# Editing a nanobody against a Xanthomonadales protein

The starting design is a 125-residue nanobody that lies against a helix near the beginning of its target, with its CDR3 loop running alongside a neighbouring strand. The target is a regulator of ribonuclease activity B domain-containing protein from Xanthomonadales, possibly just one domain of it. All structures and outcomes here are computed, and only experiments could confirm them.

Target sequence: MDENGEVLWRLAAHGDDLSIARDIDFSLDFDNEQAALECGVFLFRNEFKVQLQPPLEDEPGSPWSVQVIAYMVPNHAEITHLEGYLKQVAGHFGGDCTGWGCLQQTGGVPAA

Starting nanobody: DVQLVESGGGSVQAGGSLRLSCAASGKFPNIYLMGWFRQAPGKEREGVAAGNRDGGYTYYADSVKGRFTVSLDNAENTVYLQMNSLKPEDTALYYCAADEDLDDGYIFKVEFPYWGQGTQVTVSS

Here is the predicted structure of the unmutated complex.
Amino acid sequence: MDENGEVLWRLAAHGDDLSIARDIDFSLDFDNEQAALECGVFLFRNEFKVQLQPPLEDEPGSPWSVQVIAYMVPNHAEITHLEGYLKQVAGHFGGDCTGWGCLQQTGGVPAA
Amino acid sequence: DVQLVESGGGSVQAGGSLRLSCAASGKFPNIYLMGWFRQAPGKEREGVAAGNRDGGYTYYADSVKGRFTVSLDNAENTVYLQMNSLKPEDTALYYCAADEDLDDGYIFKVEFPYWGQGTQVTVSS
């Protein structure tokens, strides 16, 4: 399995119910504010939920970041497809999609 | 650093059983989840089984359900994989893996942070 498959397996191994939709946060990183802003505006105009985040003051070398929040069921094909699209978009503006994450969803049901 | 050391691999005929062990040690161990992956020659690595430290949850690949059982010994920081009704298709290098608890329930796209060196299981017809 590829890296996304391993992350989904890891999520399930921690007790997640992968059938539950949740916010998936994709991180797009840029060397400068202008590139991040242009990419964020493009994605916002294409109906993505986005947040622009400046470099952290206490972490030298941290990038400008665009967080893309997608509400979806986290299946491998859809995550990998959206990741690929976001890599292309970020690349057009001189950045990269460096990862994704989400909150675990157990459905509020006791484990077992 | 966390170190994972597998043992118990070997050769067995189809229908046989083996029990794998993986002991975790290290200066600051905060392992919550331990489990097993395997990789057959020419194939991608796949998840096999995992269990949490609390003992309330186990997770299995469909291909091993009913044949393999994962268990954890918290006092020894050791995970076991009992493999019964072994098939030639189970032939692979078996890796122990470990993970910390999720940070406030959040998972980020990273591989399992801790891996063993692997132990070979060979099942002959």

Residues are numbered sequentially along each chain, without an antibody numbering scheme. On the target's helix, Arg10 forms a salt bridge with binder Asp99, while Trp9, Ala12, Ala13 and His14 offer a surface for binder Tyr32, Leu33, Tyr57 and Tyr59. Binder Gly105, Ile107 and Lys109 make backbone hydrogen bonds to target Gln104, Cys102 and Trp100, respectively. The nanobody's framework joins in too, with Phe37, Glu44 and Arg45 gathered around target Met1. Each round edits the incumbent, meaning the best design so far.

1. Glu111→Gly, in CDR3, is predicted to boost binding. The glutamate sits close to another negative charge, target Glu6. Glycine only brushes the helix, and the backbone of binder Phe112 gains a hydrogen bond to Glu6. Relief of charge repulsion is the likely benefit, and the edit is carried forward.

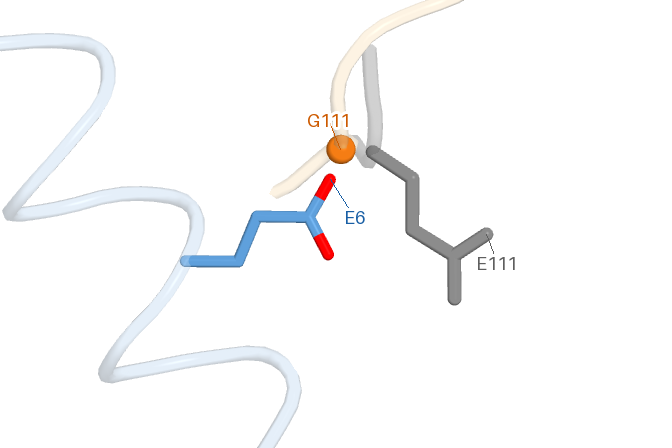
Glu111→Gly beside target Glu6, with the old side chain in gray, the new residue in orange and the target in blue. In every panel, a dashed line is a polar contact in that particular model; the description keeps to bonds found in a majority of the models.

2. Leu33→Asn in CDR1 and Tyr59→Leu in CDR2 together rank lower than the incumbent. Asn33 stays against target Ala13 and His14 and adds a hydrogen bond to the histidine, while Leu59 still meets target Trp9, Ala12 and Ala13. Binder Phe112 loses contact with target Glu6. Leucine may cover its patch less well than an aromatic ring, but either edit could be responsible. Neither is kept.

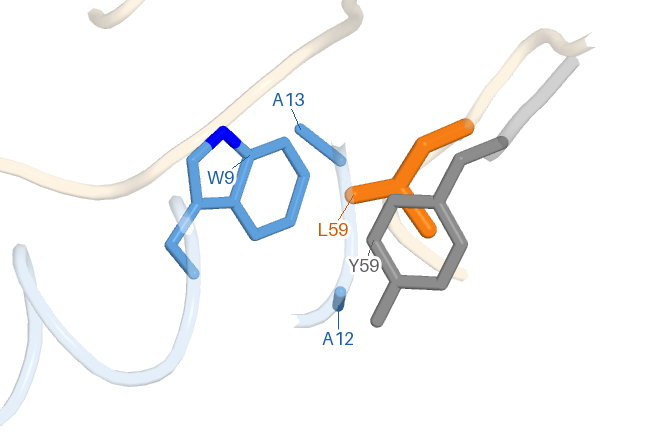
Tyr59→Leu with target Trp9, Ala12 and Ala13.

3. With Phe108→Glu in CDR3, the design ranks higher. In the incumbent, the phenylalanine only grazes target Val7, Arg10, Trp100 and Gly101. Glu108 makes a hydrogen bond through its backbone to Arg10, although binder Tyr106 loses its bond to target Gly101. An underused hydrophobic ring is probably cheap to give up, and a negative charge may suit the nearby arginine. The edit stays.

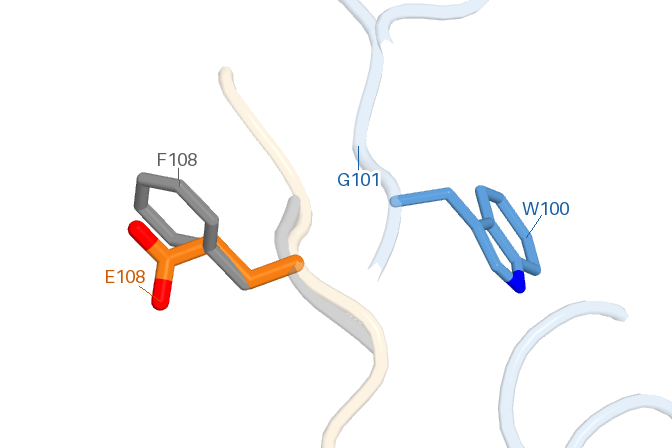
Phe108→Glu near target Trp100 and Gly101.

4. Lys109→Tyr, also in CDR3, is predicted to diminish binding sharply. Tyrosine keeps the contacts with target Gly99 and Trp100, including the backbone hydrogen bond, but loses the lysine's salt bridge to target Glu83 and its contact with target Glu3. Removing a positive charge beside these acids with nothing in return appears costly. The incumbent stands.

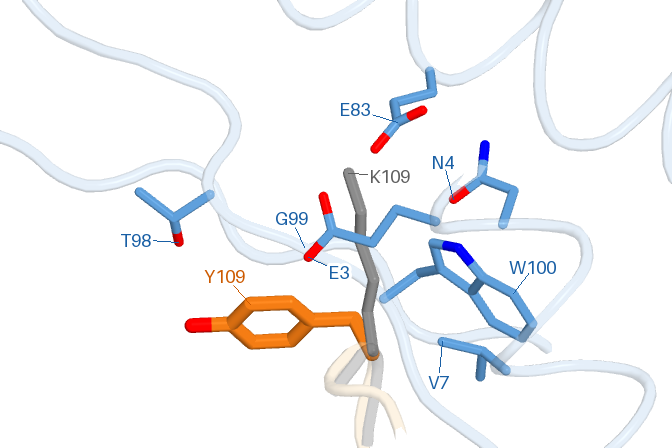
Lys109→Tyr among target Glu3, Glu83, Gly99 and Trp100.

5. The CDR3 combination Leu102→Phe, Lys109→Tyr and Val110→Lys ranks far worse. Phe102 adds target Arg10 to the leucine's contacts with target His14 and Gln104. Tyr109 gives up the salt bridge to target Glu83 but hydrogen-bonds to target Glu3, and Lys110 retains the valine's backbone bond to Arg10. These contacts do not readily explain so large a drop. The set is discarded.

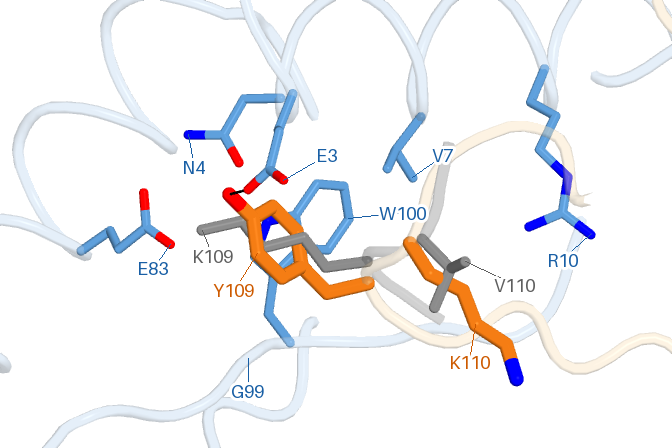
Lys109→Tyr and Val110→Lys with target Glu3, Arg10, Glu83 and Trp100.

6. Leu33→Met, Tyr59→Phe and Asp99→Gln, one edit in each CDR, rank far lower. The variant cannot be placed reliably on the target, so its contacts are unknown. Glutamine lacks the charge with which Asp99 pairs with target Arg10, a plausible cause. The other edits alter side chains that meet target Ala13 and its neighbours, however, and may share the blame. None is retained.

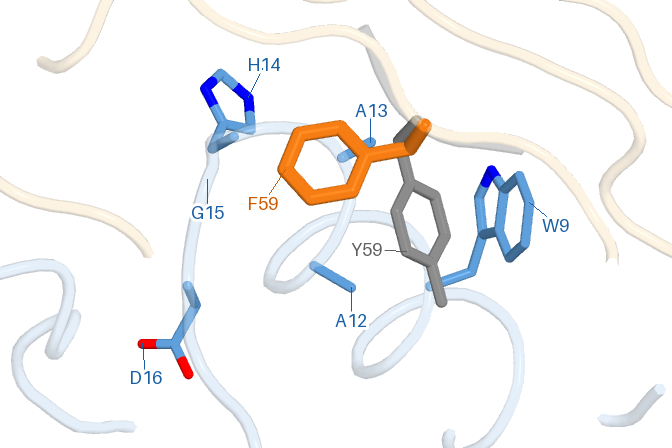
Tyr59→Phe near target Trp9, Ala12 and Ala13, with the variant laid onto the earlier design's pose.

7. Lys109→Tyr and Val110→Lys, as a pair, are predicted to boost binding. Tyr109 trades the salt bridge to target Glu83 for a hydrogen bond to target Glu3 and broader contact that now includes target Val7 and Thr98. Lys110 lies against target Arg10 despite their like charges. Comparison with round 4 shows that Lys110 helps when Tyr109 is present, perhaps by settling the loop or restoring its net charge. Round 5 differs only by Phe102, which is therefore harmful in that setting. The pair enters the incumbent.

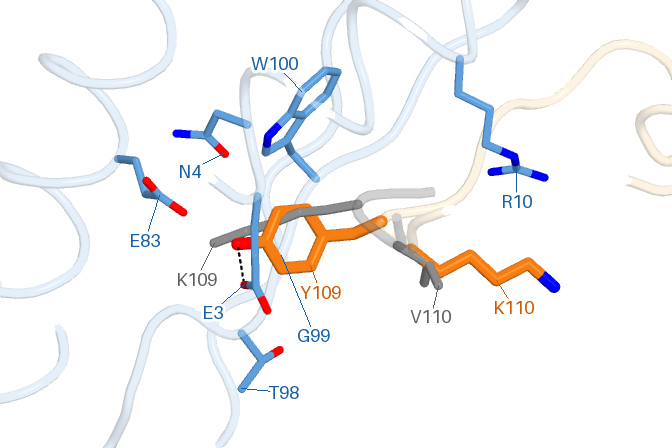
Lys109→Tyr and Val110→Lys with target Glu3, Arg10, Glu83, Thr98 and Trp100.

8. Tyr59→Met, alone in CDR2, ranks much worse. Methionine reaches the same target residues, Trp9, Ala12 and Ala13, while binder Tyr109 loses touch with target Val7. Having the same neighbours need not mean fitting equally well: a flat, rigid ring probably suits this face of the helix better than a flexible chain. Tyr59 remains.

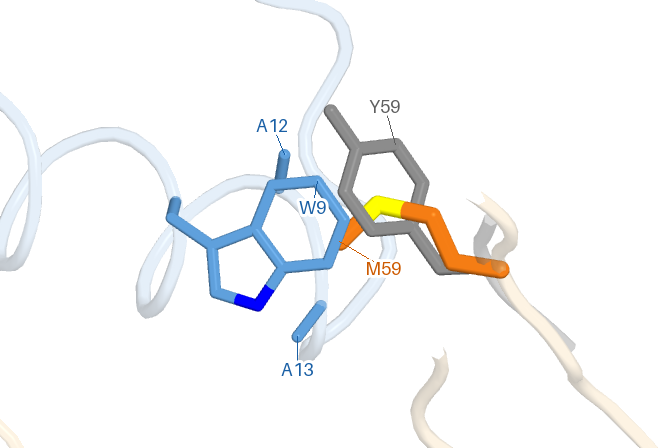
Tyr59→Met against target Trp9, Ala12 and Ala13.

9. Combining Tyr59→Met with Asp101→Pro and Leu102→Phe in CDR3 is predicted to diminish binding greatly. Met59 keeps the tyrosine's neighbours, Pro101 skims target His14 as the aspartate does, and Phe102 extends to target Arg10 and Leu11. Elsewhere, binder Glu108 loses its backbone bond to Arg10, and binder Ala50 parts from target Trp9. Met59 is already damaging alone, so this round says little about its companions. The incumbent is unchanged.

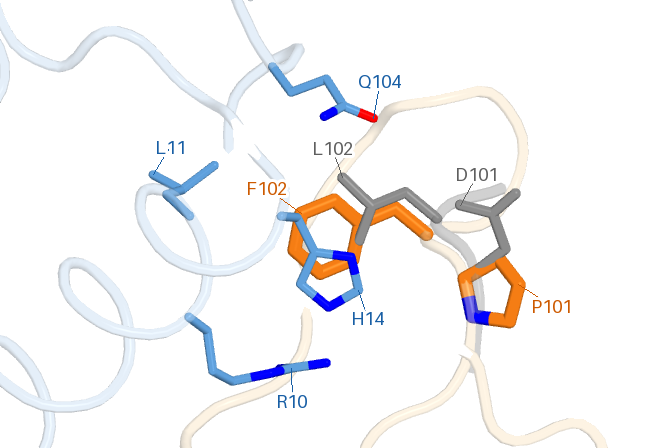
Leu102→Phe and Asp101→Pro with target Arg10, Leu11, His14 and Gln104.

10. A variant with Tyr32→Glu, Tyr57→Trp and Gly111→Tyr, spread across the CDRs, ranks far lower. Glu32 loses a faint contact with target His14. Trp57 moves a hydrogen bond from the backbone of target Ala12 to that of Ala13 and no longer nestles against the latter. Tyr111 bonds to target Glu3 but returns bulk to the space beside target Glu6. Binder Ile107 and Tyr109 also shed contacts, hinting at a disturbed CDR3, though no single edit can be blamed. All are dropped.

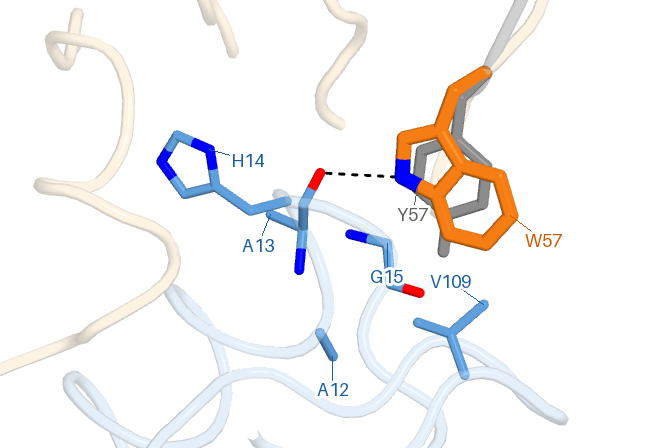
Tyr57→Trp beside target Ala12, Ala13, His14 and Gly15.

11. Ile107→Ala, in CDR3, ranks far worse. Isoleucine fits among target Arg10, Leu11, Gly101 and Cys102, where helix and strand meet. Alanine keeps only the Leu11 contact and the backbone bond to Cys102, and binder Lys110 loses its backbone bond to Arg10. The smaller side chain probably leaves a space that nothing else in this variant fills. The edit is not taken up.

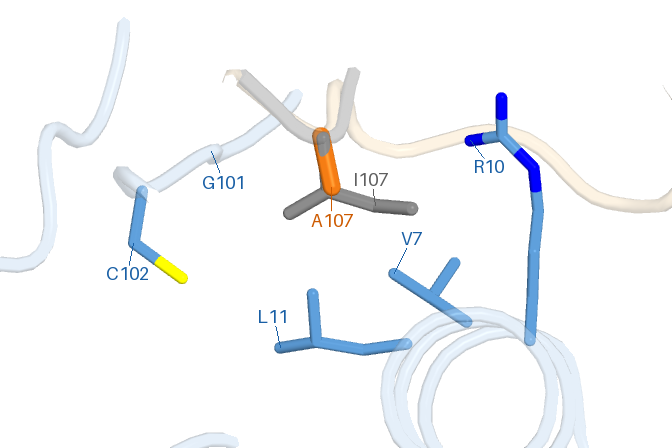
Ile107→Ala among target Val7, Arg10, Leu11, Gly101 and Cys102.

12. Asn52→Arg, in CDR2, leaves predicted binding about the same. Asparagine has no lasting contact with the target, and the longer arginine only just reaches target His14. So light a touch seems to add little, and the incumbent holds.

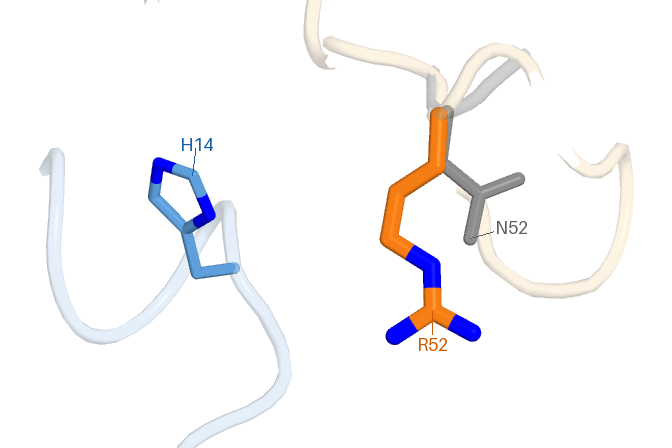
Asn52→Arg near target His14.

13. Leu33→Val, Leu102→Phe and Ile107→Ala together rank better. Val33 preserves the contacts with target Ala13 and His14, and binder Ala50 now meets Ala13 too. Ala107 again withdraws from target Arg10, but Phe102 spreads over that arginine and target Leu11. This suggests an exchange of bulk: the ring may fill space that alanine opens, whereas alongside Ile107, in rounds 5 and 9, it may crowd the site. Val33 could also contribute. All three edits are carried forward.

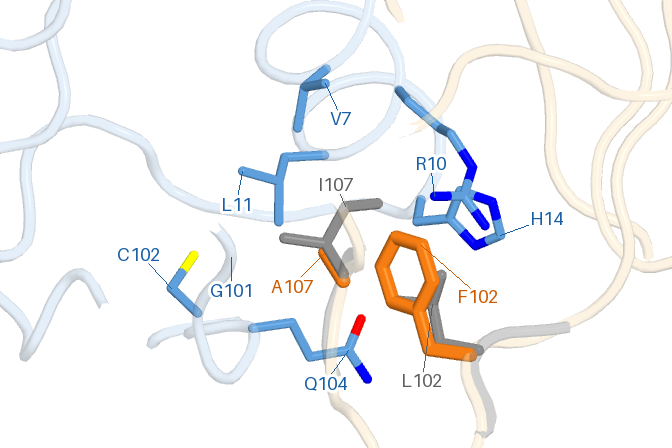
Ile107→Ala and Leu102→Phe with target Arg10, Leu11, His14, Cys102 and Gln104.

14. Tyr57→Leu in CDR2, with Asp99→Gln and Tyr106→Val in CDR3, is predicted to diminish binding severely. No dependable model of the complex emerges. In the incumbent, Tyr57 hydrogen-bonds to the backbone of target Ala12, Asp99 engages target Arg10 and His14, and Tyr106 bonds to target Asp25. The edits remove both aromatic rings, their hydroxyls and the negative charge. Asp99→Gln is shared with round 6, which makes it a suspect without isolating it. The set is rejected.

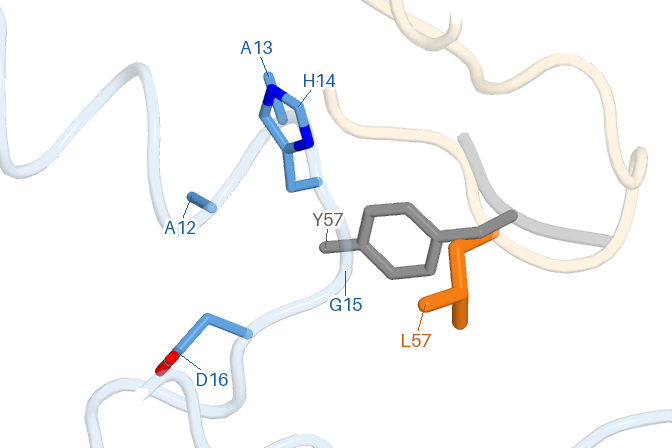
Tyr57→Leu near target Ala12, Ala13 and Gly15, with the variant superimposed on the earlier design's pose.

15. With Asn52→Arg and Gly55→Ser in CDR2 and Asp101→Pro in CDR3, the design ranks higher. Arg52 now rests against target His14 and hydrogen-bonds to its backbone, and binder Tyr32 also closes on that histidine. Ser55, like the glycine, makes no stable target contact, and position 101 still only skims His14. Since Arg52 alone changes little in round 12, serine, proline or the edits adopted in between may help position it. This variant becomes the incumbent.

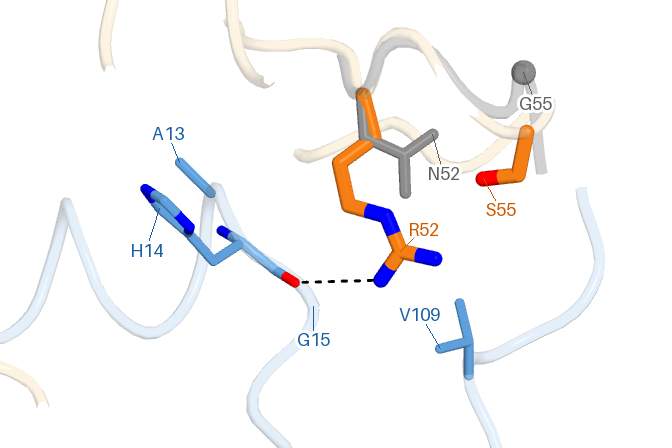
Asn52→Arg and Gly55→Ser with target Ala13, His14 and Gly15.

16. Gly105→Trp, in CDR3, ranks much lower. Glycine makes a backbone hydrogen bond to target Gln104, whereas tryptophan loses it and sits only loosely by target Cys102, Leu103 and Gln104. Binder Tyr109 and Lys110 also lose contacts with target Thr98 and Arg10, respectively. Glycine's small size or flexibility probably lets the two backbones meet. Gly105 stays.

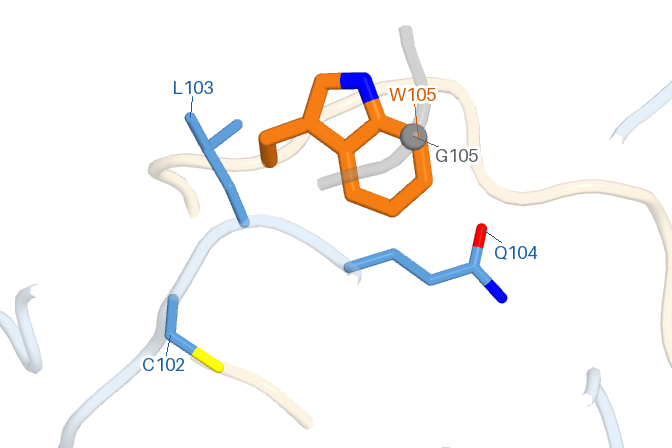
Gly105→Trp by target Cys102, Leu103 and Gln104, with the old binder laid onto the new pose.

The best design overall comes from round 15. It ranks far better than the start, and its interface is predicted with confidence. It carries Leu33→Val, Asn52→Arg, Gly55→Ser, Asp101→Pro, Leu102→Phe, Ile107→Ala, Phe108→Glu, Lys109→Tyr, Val110→Lys and Glu111→Gly.

Final nanobody: DVQLVESGGGSVQAGGSLRLSCAASGKFPNIYVMGWFRQAPGKEREGVAAGRRDSGYTYYADSVKGRFTVSLDNAENTVYLQMNSLKPEDTALYYCAADEPFDDGYAEYKGFPYWGQGTQVTVSS

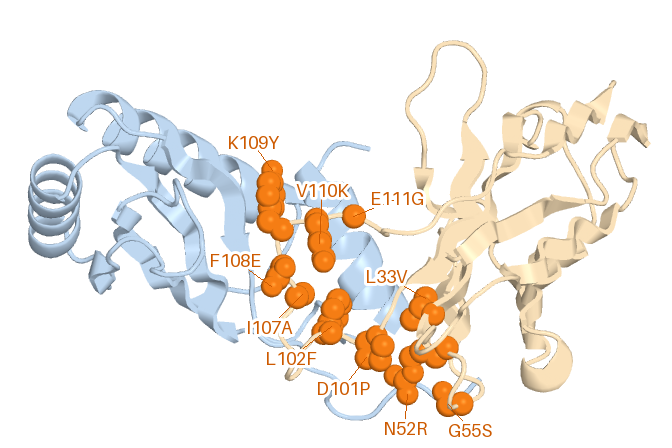
The whole final complex, with the target in pale blue, the binder in pale orange and side chains that differ from the start as orange spheres.

The predictions favor a binder that holds both the target's helix and its stretch from Trp100 to Gln104. Against the helix, they favor binder Tyr59 on target Trp9, a compact hydrophobic residue at binder position 33 and, with its accompanying edits, binder Arg52 on target His14. The acidic Asp99 and the hydrogen-bonding Tyr57 and Tyr106 of the binder also look worth keeping, though they are only ever edited in groups. Along the second stretch, binder positions 105, 107 and 109 supply backbone hydrogen bonds, with glycine preferred over tryptophan at 105.

Other preferences in the binder come as packages: aromatic Tyr109 with Lys110, and large Phe102 with small Ala107 and Val33. The predictions argue against a negative charge at 111 beside target Glu6, a flexible replacement for Tyr59 and bulk at 105. They also disfavor shrinking position 107 or swapping Lys109 for tyrosine without a compensating edit nearby.